Biochemist: The target is an Lrp/AsnC family transcriptional regulator from the Stenosarchaea group, possibly just one domain of it.

Target: MTVAYVLCVVSSGTEKETLDKLSQYDGVTDSFIVYGEYDIVLKIEVDSTDELRKFMTDVVRNIPAIERTTTLITI

Starting nanobody: EVQLVESGGGLVQAGGSLGLSCSASGLTFSDYSMGWYRQAPGKQREFVARIKRSGNIIYADTVKGRFTISRDNAKNTVYLQMNSLKPEDTAVYYCSSNFGFGPFYWGQGTLVTVSS

A model of the two together, with the target as the first chain:
Amino acid sequence: MTVAYVLCVVSSGTEKETLDKLSQYDGVTDSFIVYGEYDIVLKIEVDSTDELRKFMTDVVRNIPAIERTTTLITI
Amino acid sequence: EVQLVESGGGLVQAGGSLGLSCSASGLTFSDYSMGWYRQAPGKQREFVARIKRSGNIIYADTVKGRFTISRDNAKNTVYLQMNSLKPEDTAVYYCSSNFGFGPFYWGQGTLVTVSS
């Protein structure tokens, strides 16, 4: 079990729609629209690094509103 | 093989109530987030409610305060209690399951018709 936080910058005006799409996944355990350099903060829980890779390739890549992400993996 | 089977759909008058259930097999139910989606004729499938494996619950704004999702892990079953039903709630309701960032699994759907 690995906990990571993914910080997202999204296209202006897409914050609610993007959060709604991301929150539907079981792997997203919490999500927030925030003020600052980033627009969305996700808490994710994965059993393996393969699941984190799957999030980046199968979820994030398929949401074009997401312009960039930064991932913080807890230890 | 994962199978999700919905039941409880039917015809109900506006203002009435209806309870849906979804039995799951072929999965370790307690590990999965379970949810309900709906699709009206000529419209895209839309999210209704989700109950995550943690017990955390999410509702679409259009159903908040009227619908209640719950789960019974001992019976491998997720429920949707629908109250104060409106004609615009008429749709085929689909049960869904998801684990991690894997695929969503879907049931065959159960029709709910709300008459005025």
């Amino acid at each position: 079990m690995t906990v990571a936080y993914v910080l997202c910058v999204v296209s202006s005006g897409t914050e609610k729609e993007t959060l709604d799409k991301l929150s539907q996944y079981d792997g997203v355990t919490d999500s927030f629209i925030v003020y600052g350099e980033y627009d969305i903060v996700l808490k994710i829980e994965v059993d393996s690094t393969d699941e984190l890779r799957k999030f980046m390739t199968d979820v994030v890549r398929n949401i074009p509103a997401i312009e960039r992400t930064t991932t913080l993996i807890t230890i | 093989e994962v199978q999700l089977v919905e039941s409880g759909g039917g015809l109900v008058q506006a203002g009435g109530s209806l309870g849906l259930s979804c039995s799951a097999s072929g999965l370790t139910f307690s590990d999965y987030s379970m949810g309900w989606y709906r699709q009206a004729p000529g419209k895209q499938r839309e999210f209704v409610a989700r109950i995550k494996r943690s017990g955390n619950i999410i509702y679409a704004d259009t159903v908040k305060g009227r619908f209640t999702i719950s789960r019974d892990n001992a019976k491998n079953t997720v429920y949707l209690q629908m109250n104060s039903l409106k004609p615009e709630d008429t749709a085929v309701y689909y049960c869904s399951s998801n684990f991690g960032f894997g695929p969503f699994y879907w049931g065959q759907g159960t029709l709910v018709t709300v008459s005025s």

Where is the site?

Structural biologist: It covers the target's Tyr25–Val28 loop, neighbouring helices, and a strand leading to Asp47. Both chains are numbered sequentially, without an antibody scheme. All structures and binding effects here come from computation, not measurement.

Biochemist: Is predicted binding preserved, improved or reduced by R50H/F99R?

Structural biologist: Improved, so this becomes the parent, the design we mutate next. In CDR2, His50 keeps arginine's packing and backbone hydrogen bond with target Gln24. In CDR3, Phe99 only grazed an acidic patch, whereas Arg99 forms a salt bridge with target Asp47. Binder Asp61 also pairs with target Lys16. Better charge matching may help, though neither mutation is tested alone.

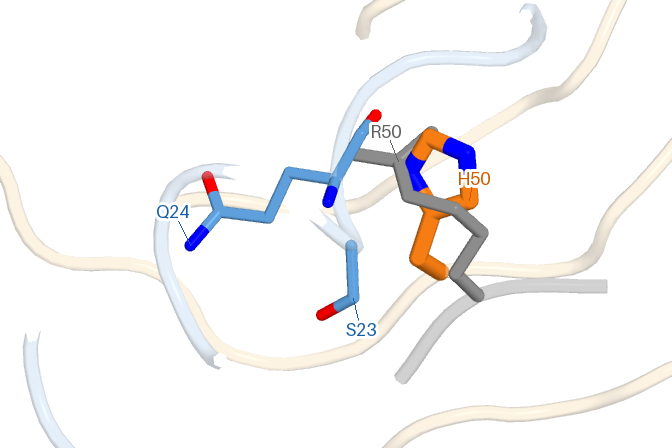
R50H beside target Ser23 and Gln24, with the old side chain gray, the new one orange and target residues blue. The close-ups each come from a single predicted structure, whose polar contacts are dashed; the description keeps to bonds found in a majority of the models.

Biochemist: Is modelled binding impaired by H50R/N98L?

Structural biologist: Yes, severely, and no reliable pose emerges. Arg50 worked in the starting design, so suspicion falls on CDR3's Asn98, which hydrogen-bonds to the backbone of target Asp26. A leucine side chain cannot do that.

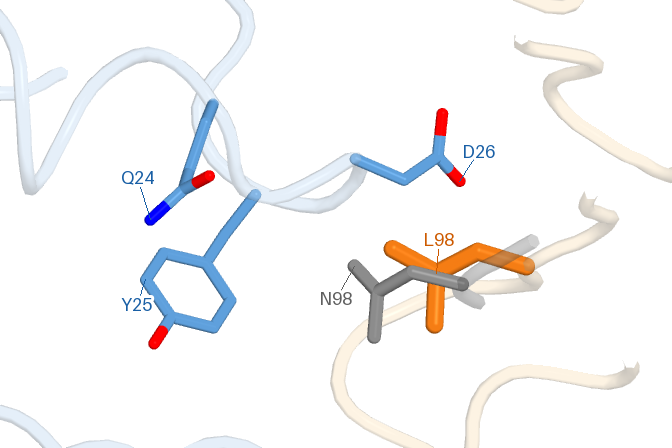
N98L near target Gln24, Tyr25 and Asp26.

Biochemist: Give a verdict on K52L/N98K: tighter, looser or the same in the model?

Structural biologist: Far looser, with no dependable placement. In the parent, CDR2's Lys52 hydrogen-bonds to the target backbone at Ser23, Tyr25 and Val28. Leucine offers no donor, and lysine may be too long to replace Asn98. Either could be responsible.

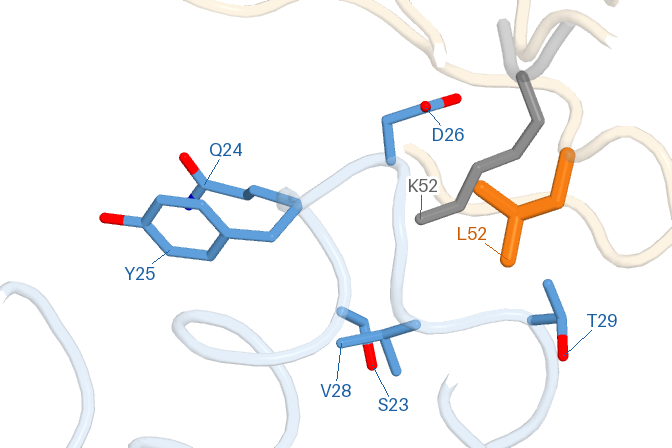
K52L by the target stretch from Ser23 to Thr29.

Biochemist: What's the predicted verdict on G100D?

Structural biologist: Favourable: binding improves, and this is the new parent. CDR3's Asp100 retains glycine's backbone bonds to target Asp26 and Gly27, packs against Val46, Asp47 and Glu51, and hydrogen-bonds to Asp47's backbone. Those additions apparently outweigh having three target carboxylates nearby, whose repulsion the binder's Arg53 and Arg99 may soften.

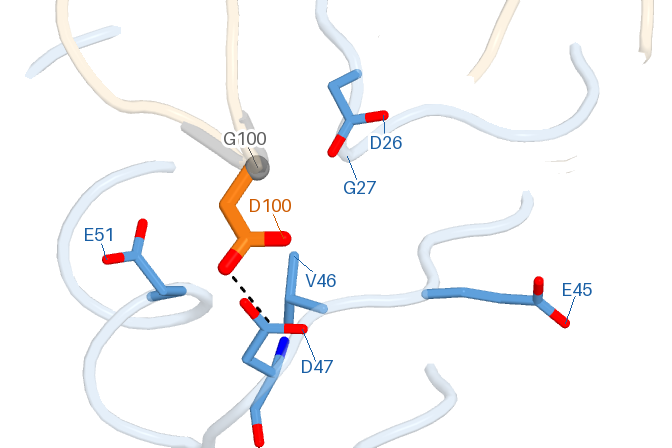
G100D among target Asp26, Gly27, Val46, Asp47 and Glu51.

Biochemist: Should R53S/N98L make the binder stick better?

Structural biologist: No, predicted binding is far worse, and the pose is uncertain. CDR2's Arg53 forms salt bridges with target Asp26 and Asp47, which short, neutral serine cannot supply. Leu98 also gives up asparagine's hydrogen bond, so the blame can't be assigned.

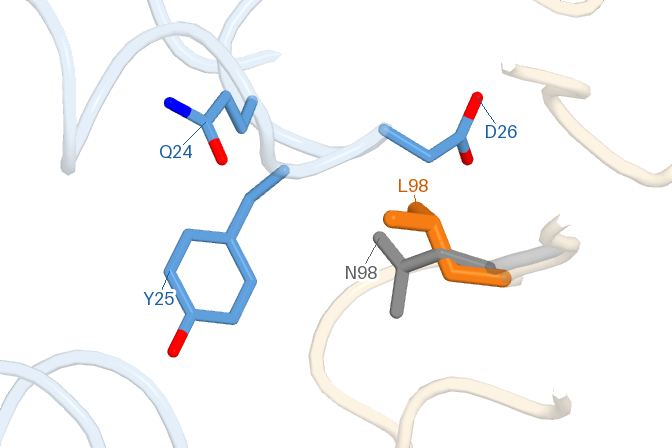
N98L laid onto the parent's pose, near target Gln24, Tyr25 and Asp26.

Biochemist: Does D100S preserve, improve or reduce computed binding?

Structural biologist: It reduces it. Serine removes the charge repulsion and hydrogen-bonds to target Glu51, but loses the packing on Val46 and Asp47 and the bond to Asp47's backbone. Binder Arg53 also loses its bridge to that residue. Fit seems to matter more here than avoiding like charges.

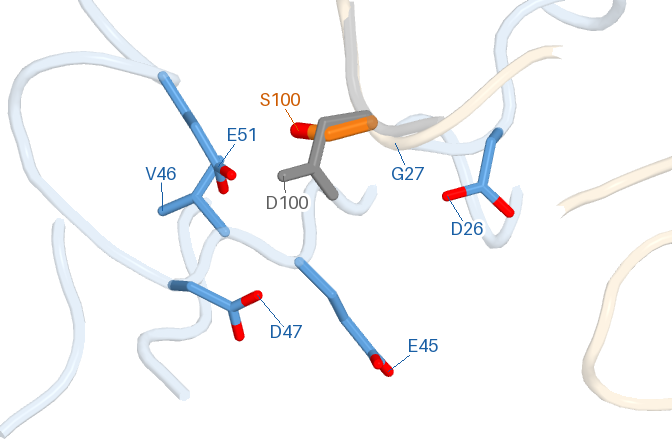
D100S near target Val46, Asp47 and Glu51.

Biochemist: Is R99S/D100E expected to impair binding?

Structural biologist: Yes, badly, leaving no trustworthy pose. Serine removes Arg99's bridge to target Asp47, while glutamate keeps a negative charge on a longer arm. That could leave repulsion from the acidic patch less well compensated.

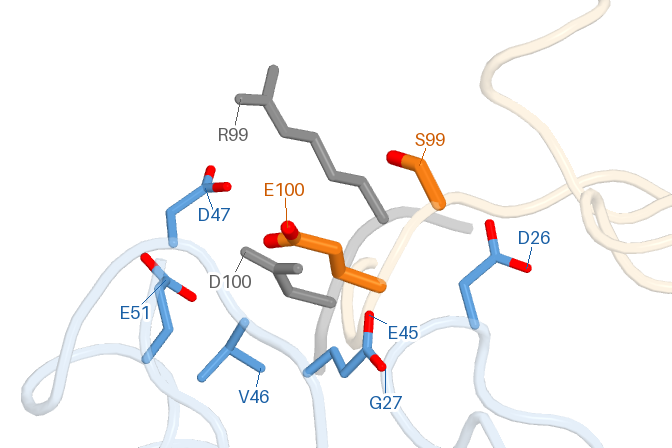
R99S/D100E near target Asp26, Asp47 and Glu51.

Biochemist: And R53K/N98R: is predicted binding tighter, looser or the same?

Structural biologist: Much looser, with no convincing pose. Lysine keeps Arg53's charge but lacks its broad guanidinium group. Arginine may be too bulky where Asn98 sits against target Tyr25 and the Asp26 backbone. Their effects can't be separated.

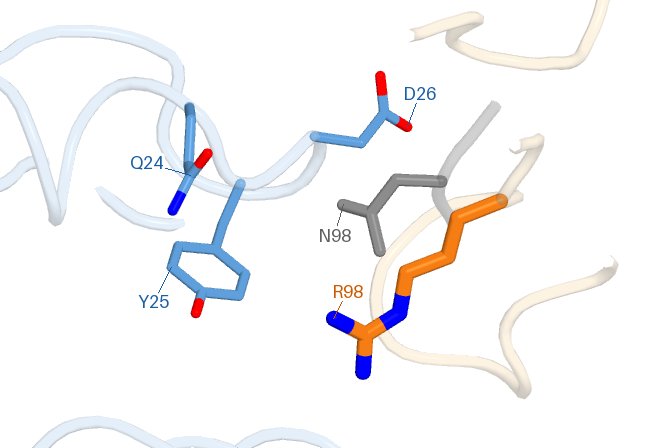
N98R beside target Gln24, Tyr25 and Asp26.

Biochemist: What's the model's verdict on S33N?

Structural biologist: Strongly unfavourable, and the binder can't be placed reliably. Ser33, in CDR1, packs against target Asp26 and hydrogen-bonds to it. Asparagine is polar too, so the likely trouble is its larger size or different bonding geometry.

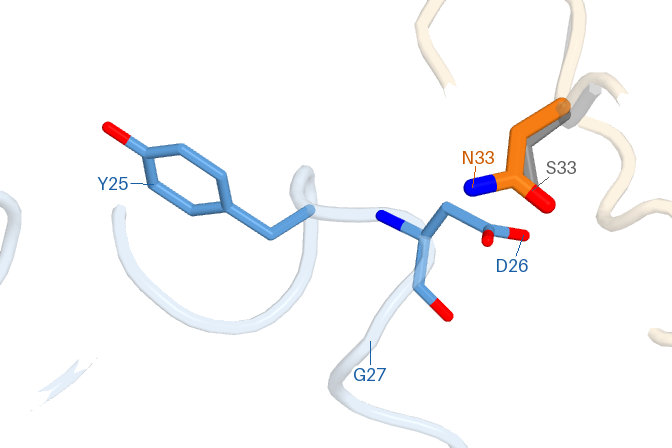
S33N laid onto the parent's pose, by target Tyr25, Asp26 and Gly27.

Biochemist: Does D100Y/F104W help the binder stick?

Structural biologist: No, predicted binding worsens. Tyr100 still packs on target Val46, Asp47 and Glu51, but lacks the bond to Asp47's backbone, and binder Arg53 loses its Asp47 bridge. CDR3's Trp104 keeps phenylalanine's contact with target Tyr25 and adds Gln24. The losses echo D100S, suggesting packing alone can't replace aspartate, though tryptophan may contribute.

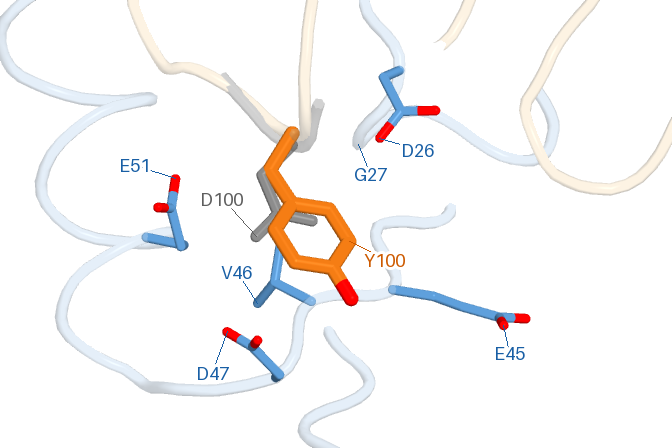
D100Y near target Val46, Asp47 and Glu51.

Biochemist: Is modelled binding preserved, improved or reduced following F101L?

Structural biologist: Greatly reduced. CDR3's Phe101 lies in a largely hydrophobic patch including target Tyr25, Val28, Ile44, Val46, Phe55 and Val59. Leucine keeps much of this and touches target Glu51 and Leu52, but loses Val28, Lys54 and Val59. Binder Arg53 sheds contacts too. The larger, flat ring probably fills the space better.

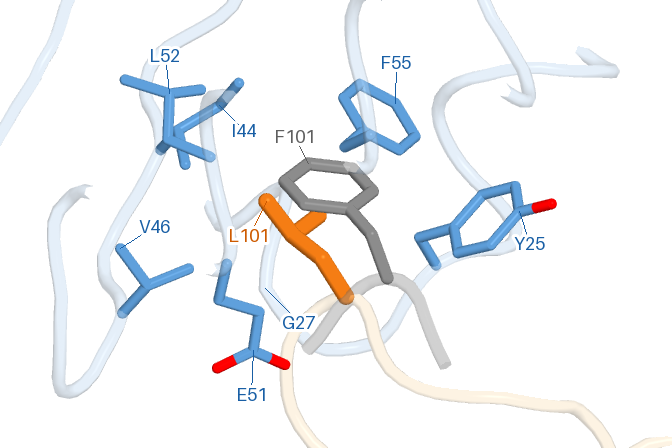
F101L among target Tyr25, Ile44, Val46, Leu52 and Phe55.

Biochemist: Does K52I/N98Y impair predicted binding?

Structural biologist: Yes, heavily, and no credible pose is found. Isoleucine can't reproduce Lys52's hydrogen bonds to the target backbone, and tyrosine puts a large ring in Asn98's place. Both could disturb the hold on the target's loop.

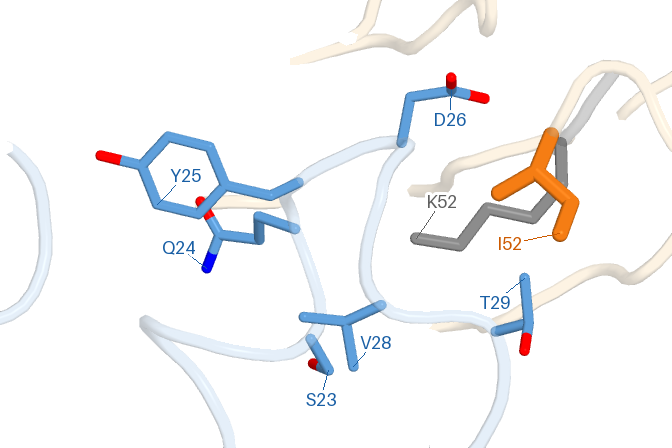
K52I laid onto the parent's pose, by the target stretch from Ser23 to Thr29.

Biochemist: Tighter, looser or the same for R53W/R99Y?

Structural biologist: Far looser in the prediction, with the placement unresolved. Neutral aromatics replace both arginines that bridge to target Asp26 or Asp47. That presumably leaves those acids and binder Asp100 short of countercharge.

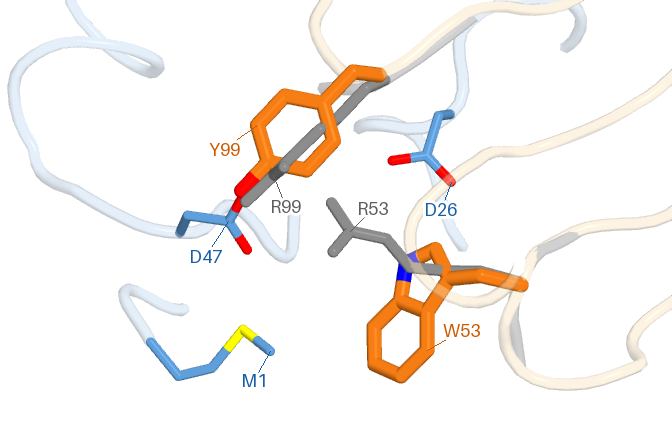
R53W/R99Y laid onto the parent's pose, with target Met1, Asp26 and Asp47.

Biochemist: What's the computed verdict on R53I?

Structural biologist: Very unfavourable, with much weaker binding and no reliable pose. This step isolates Arg53. Branched, nonpolar isoleucine can't pair with target Asp26 or Asp47, so arginine's charge and reach both plausibly matter.

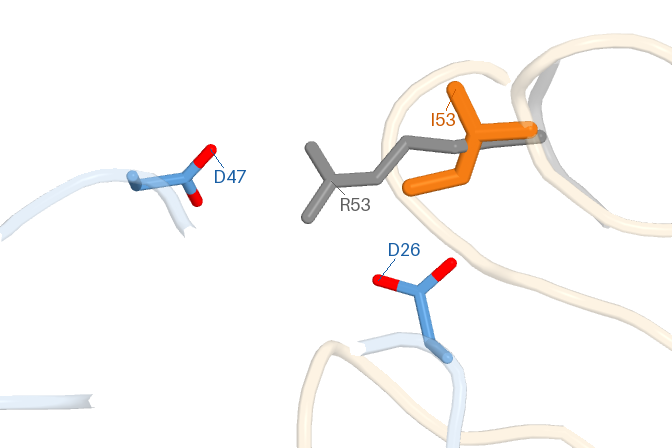
R53I laid onto the parent's pose, near target Asp26 and Asp47.

Biochemist: Would K52H/G102K make the binder stick better?

Structural biologist: Yes, predicted binding improves, and both mutations carry forward. His52 trades lysine's backbone bonds for packing on target Asp26 and a bond to its backbone. In CDR3, Gly102 scarcely reached target Glu51, whereas Lys102 packs against it and forms a salt bridge. Binder His50 loses its bond to target Gln24, and Arg53 its Asp47 bridge. The new charge pair may compensate, but neither mutation can be credited alone.

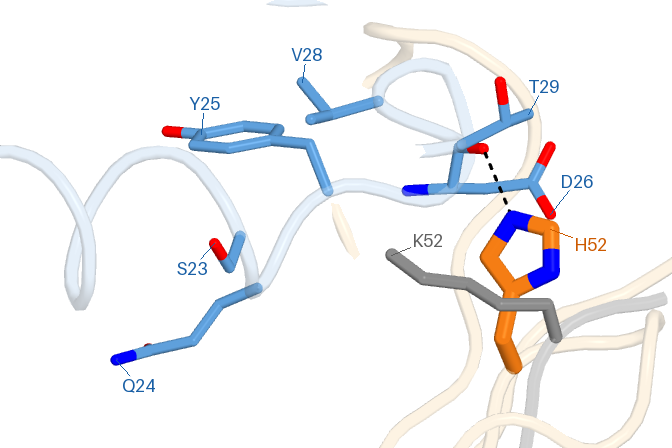
K52H by the target stretch from Ser23 to Thr29, including Asp26.

Biochemist: Does the model show binding preserved, improved or reduced with D100S/F104L?

Structural biologist: Sharply reduced, without a dependable pose. Serine already did worse than Asp100 in an earlier parent, and leucine removes the Phe104 ring that rests on target Tyr25. The two losses may compound.

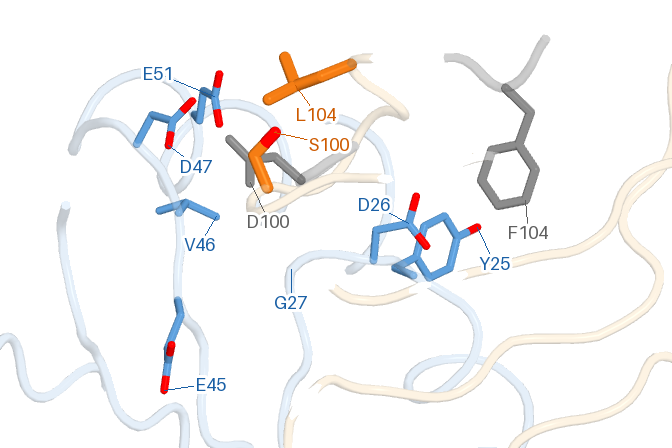
D100S/F104L near target Tyr25, Asp26, Asp47 and Glu51.

Biochemist: Which design is best overall?

Structural biologist: The one carrying R50H/K52H/F99R/G100D/G102K. It has a confidently modelled interface and is predicted to bind far better than the starting nanobody.

Final design: EVQLVESGGGLVQAGGSLGLSCSASGLTFSDYSMGWYRQAPGKQREFVAHIHRSGNIIYADTVKGRFTISRDNAKNTVYLQMNSLKPEDTAVYYCSSNRDFKPFYWGQGTLVTVSS

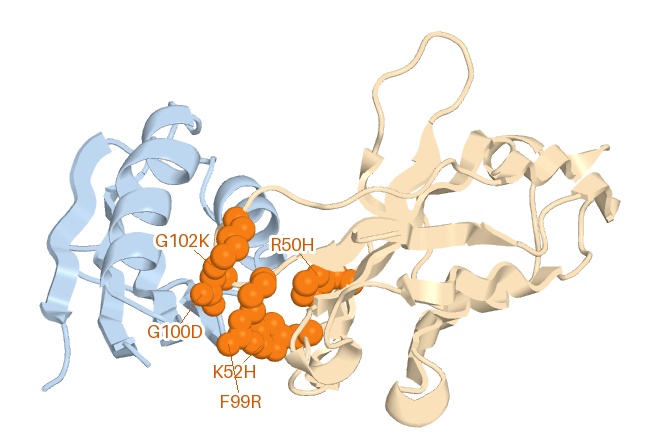
The final complex, with the target pale blue, the binder pale orange and side chains that differ from the start as orange spheres.

Biochemist: So what does this target want from a binder?

Structural biologist: The predictions favour polar partners around target Asp26: a small serine at binder position 33, arginine at 53, asparagine at 98, and histidine or lysine at 52. Every replacement of Asn98 fares badly, though always alongside another mutation.

They also favour phenylalanine at 101 for the hydrophobic patch, and positive side chains at 99 and 102 facing target Asp47 and Glu51. Between those, aspartate at 100 does best of the residues tried, despite its acidic neighbours. Binder His50 and Phe104 add packing on target Gln24 and Tyr25.

The mutations to avoid, on these predictions, are those that enlarge Ser33, shrink Phe101, strip away the arginines, or put hydrophobic side chains where the binder hydrogen-bonds to the target's loop.